# Nanobody substitutions against a DUF7352 domain-containing protein

The target was a DUF7352 domain-containing protein: MKLKIYKYPLTTKDSQVITLPAESTVLSIKNQHEVPVLYAAVNTACEIEGYVNIECRGTGQPLNGKEVAEITETLLFQNGNLALHFFAQKFPQVLRPKEVRN

The starting nanobody, numbered sequentially along its chain, was: QVQLQESGGGLVQPGGSLRLSCAASGFTGSDSLSSWVRQAPGEGREWVSFIDVDSGRIYYADSVKGRFTIARDNVKNTLYLLMDSLKSDDTAVYYCAKVVRVSPTQSDLYWGQGTQVTVSS

Predicted complex (target, then binder):
Amino acid sequence: MKLKIYKYPLTTKDSQVITLPAESTVLSIKNQHEVPVLYAAVNTACEIEGYVNIECRGTGQPLNGKEVAEITETLLFQNGNLALHFFAQKFPQVLRPKEVRN
Amino acid sequence: QVQLQESGGGLVQPGGSLRLSCAASGFTGSDSLSSWVRQAPGEGREWVSFIDVDSGRIYYADSVKGRFTIARDNVKNTLYLLMDSLKSDDTAVYYCAKVVRVSPTQSDLYWGQGTQVTVSS
Repeated sequence: MKLKIYKYPLTTKDSQVITLPAESTVLSIKNQHEVPVLYAAVNTACEIEGYVNIECRGTGQPLNGKEVAEITETLLFQNGNLALHFFAQKFPQVLRPKEVRN
Repeated sequence: QVQLQESGGGLVQPGGSLRLSCAASGFTGSDSLSSWVRQAPGEGREWVSFIDVDSGRIYYADSVKGRFTIARDNVKNTLYLLMDSLKSDDTAVYYCAKVVRVSPTQSDLYWGQGTQVTVSS
């Protein structure tokens, strides 16, 4: 209902997770002043947390299948001397569990 | 040093059962999410189940609902996946994956080495 675009600084670790409102859409990952940054449209009124898994690989780095993604971006760093490939996938939306403390 | 080690995989007939375990050590912070992820040959990974540690909320993929049960044992620091009514489609490497919050928006993700589950007739 109240959509805004937020940015989320990332690291270059092989695997990471960011937390954002569950009602959100990943738009892109861009290099901003040598920092990889994820941009997402988020419903700022959403009180439920969501998660995005981001995998990061260098050129030539072996893939092990964790790199399945809804968004893929190749970013160039260090004046083009370093290419990093980002694979972002939102976790499935958590359903209310019937077996857990209700 | 955070370390995750899966065990309990193996070869099983269709309709059979297995219990996977993930022993965790070296955690100095609290994890926020404990999960099982599988990858079949030639396919992408699939989030099978996870527990949100703080709320106790549990997710199951549609493909495993009613057959698989995720559980935690906080005393042993161990995550389990109880698998019943196994099908050939469940054949995959199963990974334990744990999310550890670093800041309000940033978390580390740790993966285990994986344990092979093979369901064949």

All structures and binding outcomes here were computed, and none was checked by experiment.

## CDR3 and the target's Lys13 to Thr19 stretch

With p.Asp108Trp in round 1, the binder was predicted to hold the target less firmly. In CDR3, Asp108 had formed a salt bridge with target Lys13, whereas tryptophan only rested against that lysine. Binder Thr105 also lost its contacts with target Tyr8 and Thr19. Aromatic bulk seemed a poor exchange for a complementary charge, and the starting design remained the parent sequence.

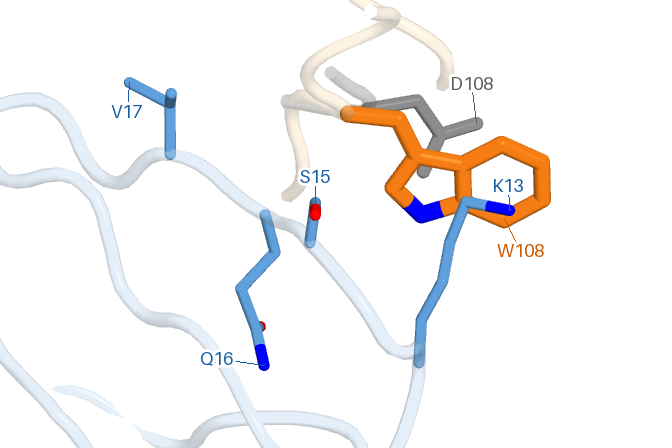
The p.Asp108Trp site, with the old side chain in gray, the new one in orange, and target Lys13, Ser15, Gln16 and Val17 in blue. The close-ups each come from a single predicted structure, whose polar contacts are dashed; the text goes by what most predictions agree on, which may be fewer bonds.

The p.Val99Tyr variant of round 2 showed reduced predicted binding and was set aside. Val99 in CDR3 had packed against target Val17. Tyrosine kept that contact and reached target Phe91, but binder Ser107 no longer packed against Val17, suggesting that the ring disturbed the neighboring fit.

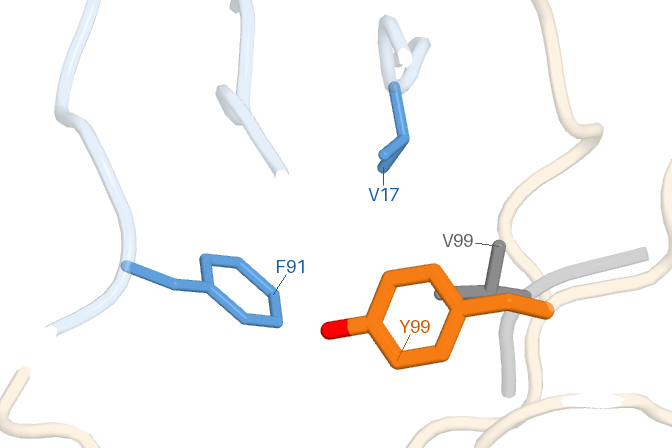
The p.Val99Tyr substitution beside target Val17 and Phe91.

As a variant of the parent sequence, p.Asp108Lys in round 3 was predicted to be a far weaker binder and was dropped. No reliable complex emerged, so its contacts could not be read. Placing a positive charge where aspartate had paired with target Lys13 probably turned attraction into repulsion.

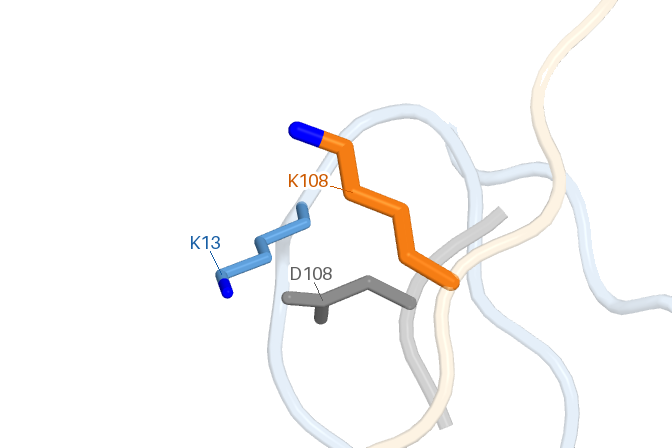
The p.Asp108Lys substitution with target Lys13.

With p.Pro104Asn in round 4, the modelled binder held the target about as firmly as before. Either residue at this CDR3 position only grazed target Thr19, which may explain why exchanging a rigid ring for a polar amide mattered little. Proline was retained.

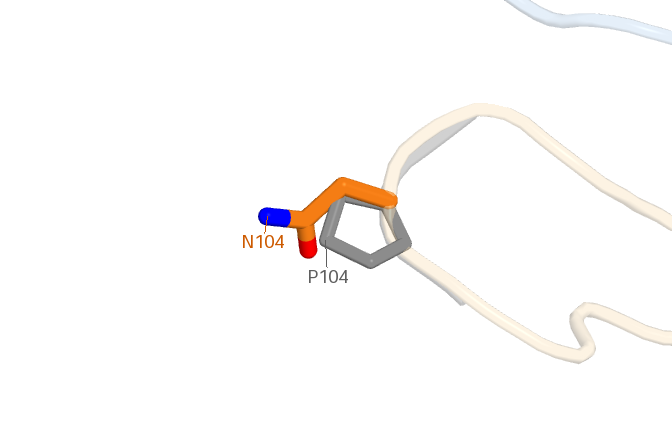
The p.Pro104Asn substitution, with no target residue near enough to be drawn.

## CDR3 and the contacts around target Phe91 to Pro97

The p.Arg57Val + p.Thr105Met + p.Gln106Val variant of round 5 showed greatly reduced predicted binding and could not be placed reliably on the target. In the parent sequence, CDR2 Arg57 lay against target Val94 and Pro97. In CDR3, Thr105 touched target Tyr8 and paired its backbone with Thr19, while binder Gln106 hydrogen-bonded to target Gln16 and the Pro9 backbone. Valine cannot make glutamine's side-chain hydrogen bonds, but no single substitution could be blamed. None was kept.

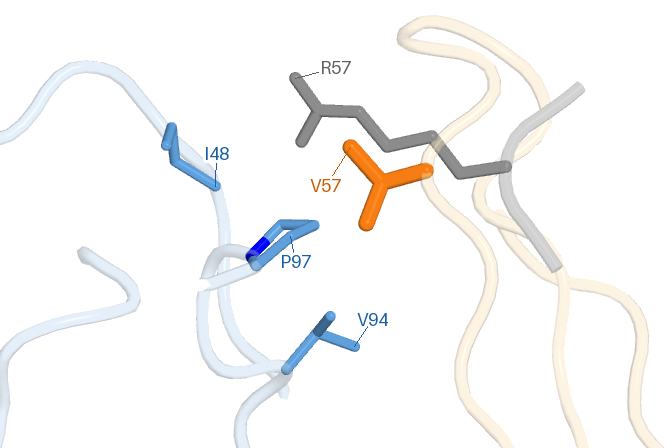
The p.Arg57Val substitution with target Ile48, Val94 and Pro97.

In round 6, p.Leu33Asn + p.Tyr59Asn + p.Asp108Asn was computed to be a much weaker binder than the parent sequence, with no trustworthy bound arrangement, and was discarded. CDR1 Leu33 had packed against target Tyr51 and Phe91, and CDR2 Tyr59 against target Pro92. The asparagines removed those hydrophobic surfaces along with the charge facing target Lys13. Any of these losses could have contributed.

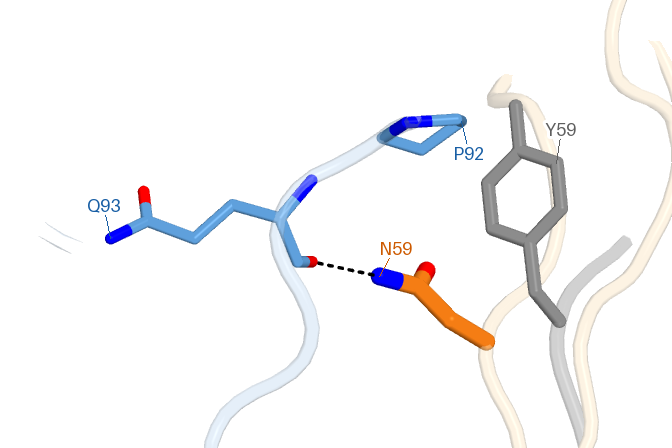
The p.Tyr59Asn substitution with target Pro92 and Gln93.

## The target strands bearing Val17 and Tyr51

With p.Ser107Gln in round 7, the binder was expected to hold the target more firmly, and this variant became the parent sequence. Like serine, the CDR3 glutamine packed against target Val17 and shared a backbone hydrogen bond with it. Its longer side chain added a hydrogen bond to target Thr19, a possible source of the gain. The binder also shifted, gaining packing against target Thr11 and Lys13 while losing other contacts, including the salt bridge from its Arg101 to target Glu49.

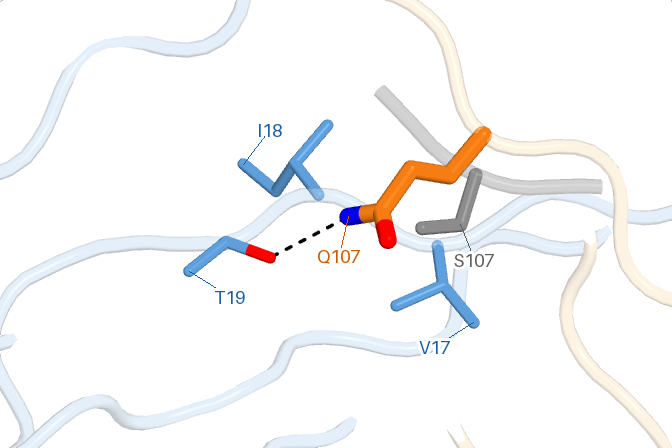
The p.Ser107Gln substitution alongside target Val17, Ile18 and Thr19.

The p.Asp52Glu variant of round 8 showed improved predicted binding and was carried forward. Both acids at this CDR2 position hydrogen-bonded to target Tyr51 and sat near the similarly charged target Glu49. Glutamate, longer by a methylene group, also packed against the tyrosine. That closer fit plausibly helped, even though the negative charges remained neighbors.

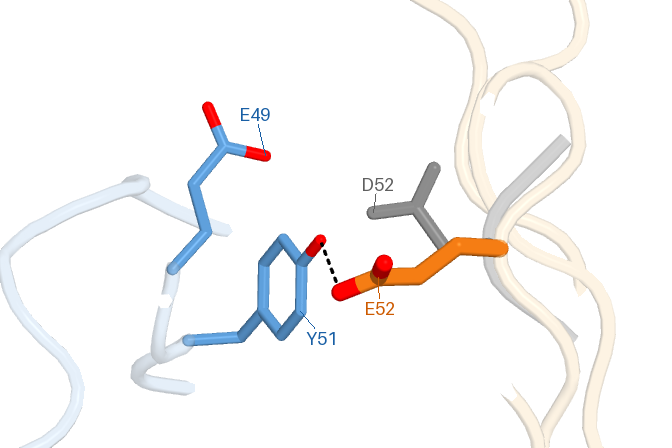
The p.Asp52Glu substitution near target Glu49 and Tyr51.

As a variant of this parent sequence, p.Gln107Ser in round 9 was a stronger predicted binder and took its place. Returning to serine gave up glutamine's hydrogen bond to target Thr19 but preserved the Val17 contacts. Binder Arg101 recovered its salt bridge with target Glu49, and binder Thr105 again engaged target Tyr8 and the Thr19 backbone, although contacts with target Thr11 and Ser15 were lost. Glutamine had ranked higher alongside binder Asp52 and serine alongside Glu52, so the preference apparently depended on the surrounding sequence.

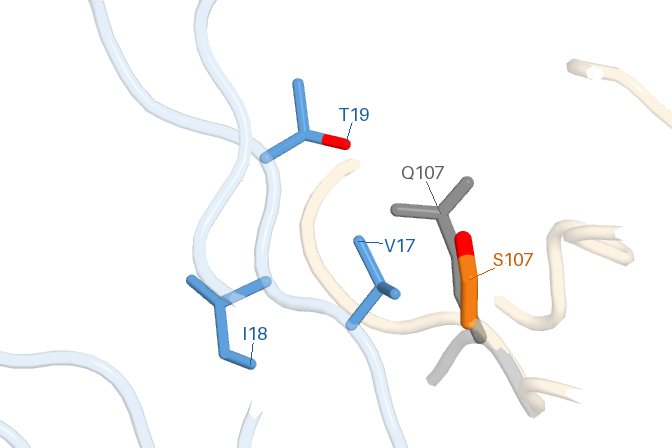
The p.Gln107Ser substitution alongside target Val17, Ile18 and Thr19.

## CDR1 and CDR2 at target Tyr51, Phe91 and Pro92

With p.Ser32Leu in round 10, the binder's predicted hold on the target stayed about the same. Ser32 in CDR1 had made no persistent contact, while leucine reached target Tyr51. The added packing brought no clear benefit by itself, and the parent sequence was unchanged.

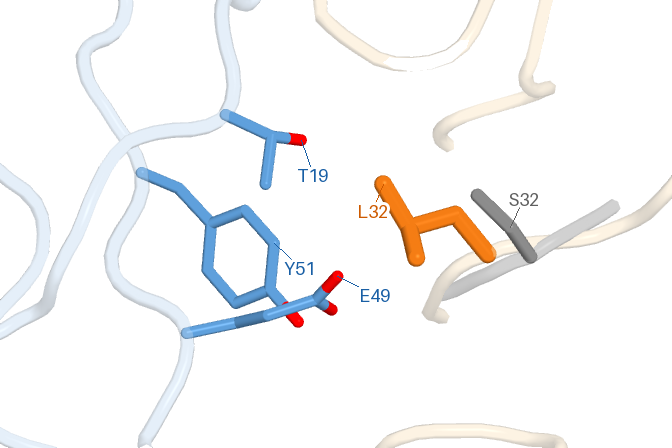
The p.Ser32Leu substitution with target Thr19, Glu49 and Tyr51.

The p.Asp31Ile + p.Ser32Leu + p.Leu33Ile variant of round 11 showed improved computed binding and became the parent sequence. Within CDR1, position 31 still lacked a lasting contact, Leu32 met target Tyr51, and Ile33 preserved the packing against target Tyr51 and Phe91. Framework Arg45 exchanged a hydrogen bond to the target's Lys66 backbone for one to Gly65. Because p.Ser32Leu alone had been neutral, the gain presumably needed at least one of the isoleucines, though their effects were not separated.

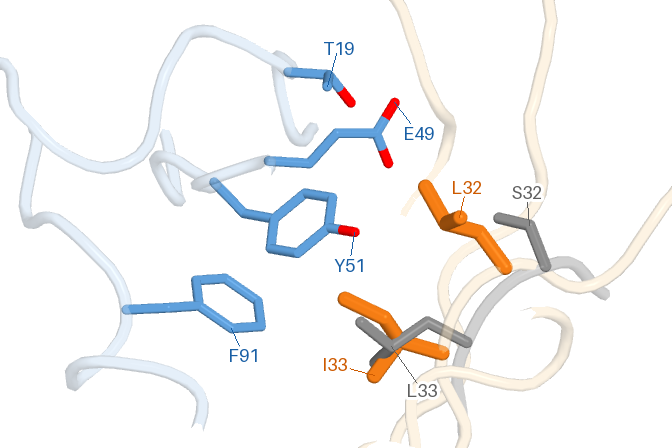
The p.Leu33Ile and p.Ser32Leu substitutions with target Thr19, Glu49, Tyr51 and Phe91.

Compared with that parent sequence, p.Tyr59Trp in round 12 was modelled as a weaker binder, so tyrosine stayed. Either ring at this CDR2 position lay against target Pro92. With tryptophan, however, binder Arg57 lost contact with target Val94, and framework Gln39 with target Gly65. The larger ring may have altered how the binder sat.

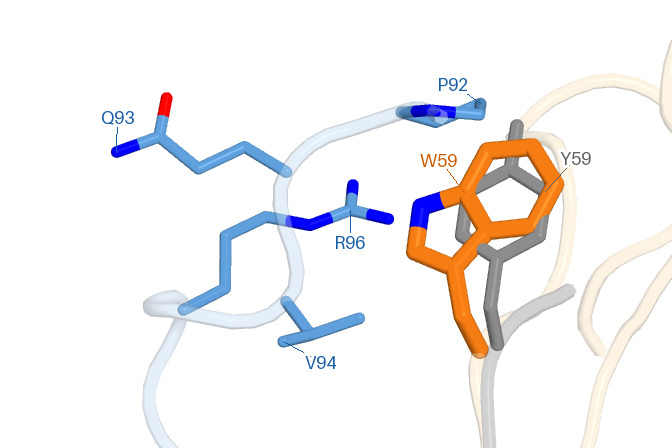
The p.Tyr59Trp substitution with target Pro92, Gln93, Val94 and Arg96.

## Around target Val17 and the edge of CDR2

With p.Leu109Thr in round 13, the binder was predicted to hold the target far less firmly, and leucine was retained. This CDR3 leucine had packed across target Ser15, Gln16 and Val17, which the shorter, more polar threonine only brushed. Framework Arg45 also lost hydrogen bonds to target Asn53, Gly65 and Gln89. Leucine's hydrophobic reach therefore seemed to support the interface beyond its immediate neighbors.

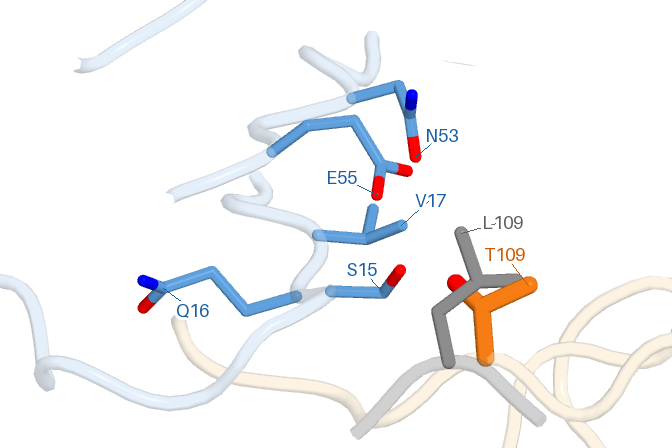
The p.Leu109Thr substitution with target Ser15, Gln16, Val17, Asn53 and Glu55.

The p.Ser107Ala variant of round 14 showed reduced predicted binding and was not kept. Alanine preserved both the backbone hydrogen bond and the packing with target Val17, and framework Arg45 even gained a salt bridge with target Glu55. The contacts did not explain why removing serine's hydroxyl was costly.

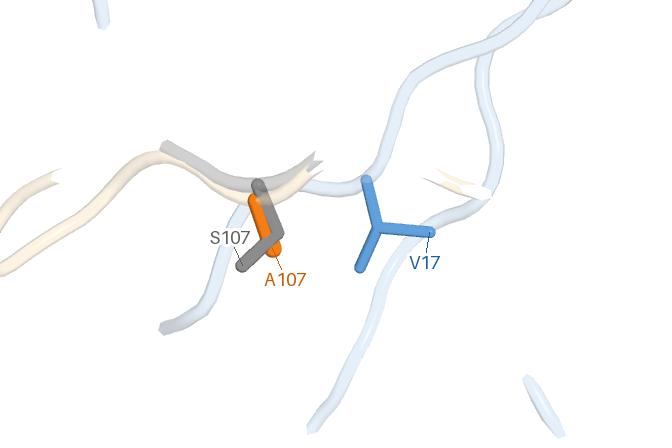
The p.Ser107Ala substitution beside target Val17.

As a variant of the parent sequence, p.Gly56Ala in round 15 was expected to be about equally effective. Neither residue at this CDR2 position engaged the target consistently, so the added methyl group probably had little to influence. Glycine stayed.

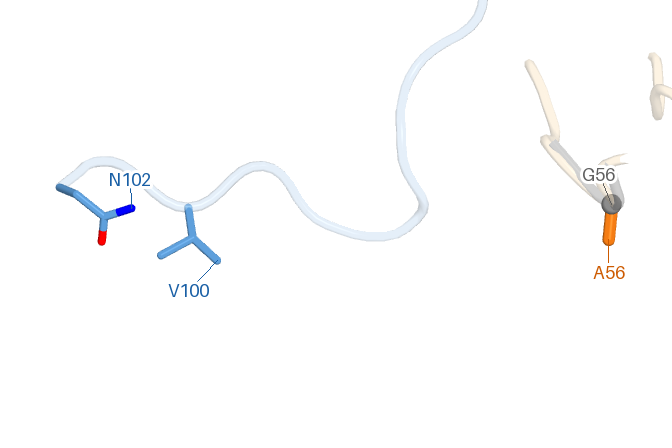
The p.Gly56Ala substitution with target Val100 and Asn102.

With p.Ser107Ile in round 16, the modelled binder held the target much less firmly and had no dependable placement. Serine, which was retained, had lain backbone to backbone with target Val17, where a branched side chain may have been awkward. Size alone was an unlikely explanation, since the long glutamine had been accommodated earlier and the small alanine had fared worse than serine. A preference for polarity fitted these results better.

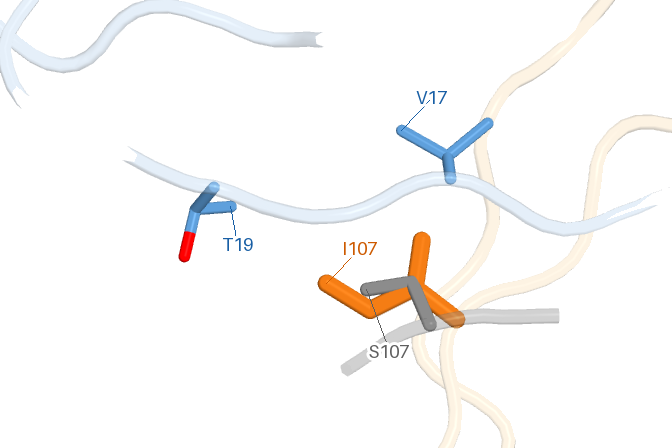
The p.Ser107Ile substitution with target Val17 and Thr19.

The p.Val99Phe variant of round 17 showed sharply reduced predicted binding and was dropped. Phenylalanine kept valine's contact with target Val17 and extended to Tyr51 and Phe91. Meanwhile, binder Ile33 lost its own contact with Phe91, and framework Arg45 lost hydrogen bonds to target Gly65 and Gln89. As with tyrosine here, an aromatic ring appeared to gain contacts at the expense of existing ones.

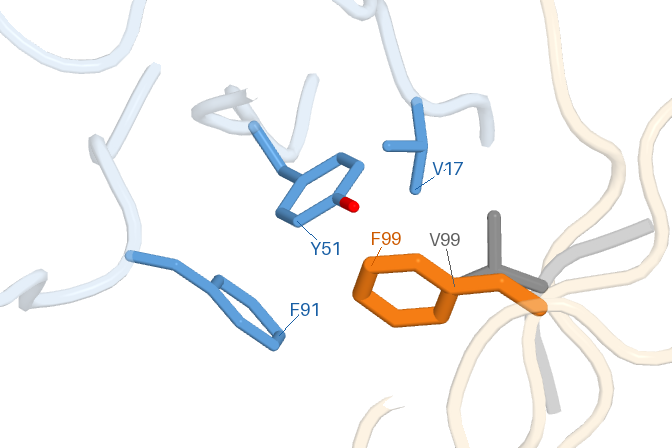
The p.Val99Phe substitution among target Val17, Tyr51 and Phe91.

In round 18, p.Glu52Val + p.Gly56Ile + p.Ser107Phe was a far weaker predicted binder than the parent sequence, gave no credible complex and was rejected. Valine removed the carboxylate that had hydrogen-bonded to target Tyr51, isoleucine added bulk where glycine had made no stable contact, and phenylalanine replaced the serine beside target Val17. The result agreed with the other nonpolar substitutions at binder position 107, but could not be assigned to that site alone.

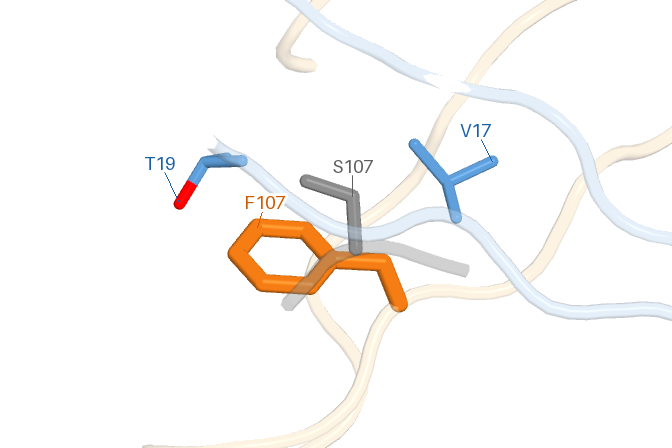
The p.Ser107Phe substitution with target Val17 and Thr19.

## The whole interface

The best design overall was the round 11 variant, which carried p.Asp31Ile + p.Ser32Leu + p.Leu33Ile + p.Asp52Glu relative to the start. It was predicted to bind far better than the starting nanobody, through a confidently modelled interface.

Its sequence was: QVQLQESGGGLVQPGGSLRLSCAASGFTGSILISSWVRQAPGEGREWVSFIEVDSGRIYYADSVKGRFTIARDNVKNTLYLLMDSLKSDDTAVYYCAKVVRVSPTQSDLYWGQGTQVTVSS

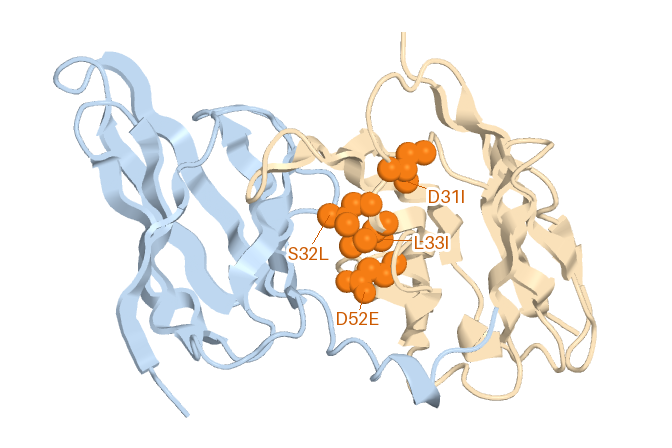
The whole final complex, with the target in pale blue, the binder in pale orange and the side chains that differ from the start as orange spheres.

Along the target's Lys13 to Thr19 stretch, the predictions favored a CDR3 that paired its backbone with the target through Thr105 and Ser107. They preferred a compact valine at binder position 99, an acid at 108 facing target Lys13, and a hydrophobic leucine at 109. Binder position 107 did best with a polar side chain, specifically serine when Glu52 was present.

Around target Tyr51 and Phe91, the predictions favored glutamate at binder position 52 and the aliphatic CDR1 set of Ile31, Leu32 and Ile33, taken together. Binder Trp47, Phe50 and Tyr59 covered the target loop at Phe91, Pro92 and Val94. Framework Arg45 supplied hydrogen bonds and CDR3 Arg101 paired with target Glu49, although these arginines, like Trp47 and Phe50, were never varied.

The changes to avoid in the binder, according to the predictions, were aromatic rings at 99, nonpolar residues at 107, loss or reversal of the charge at 108, a short polar residue at 109 and tryptophan at 59.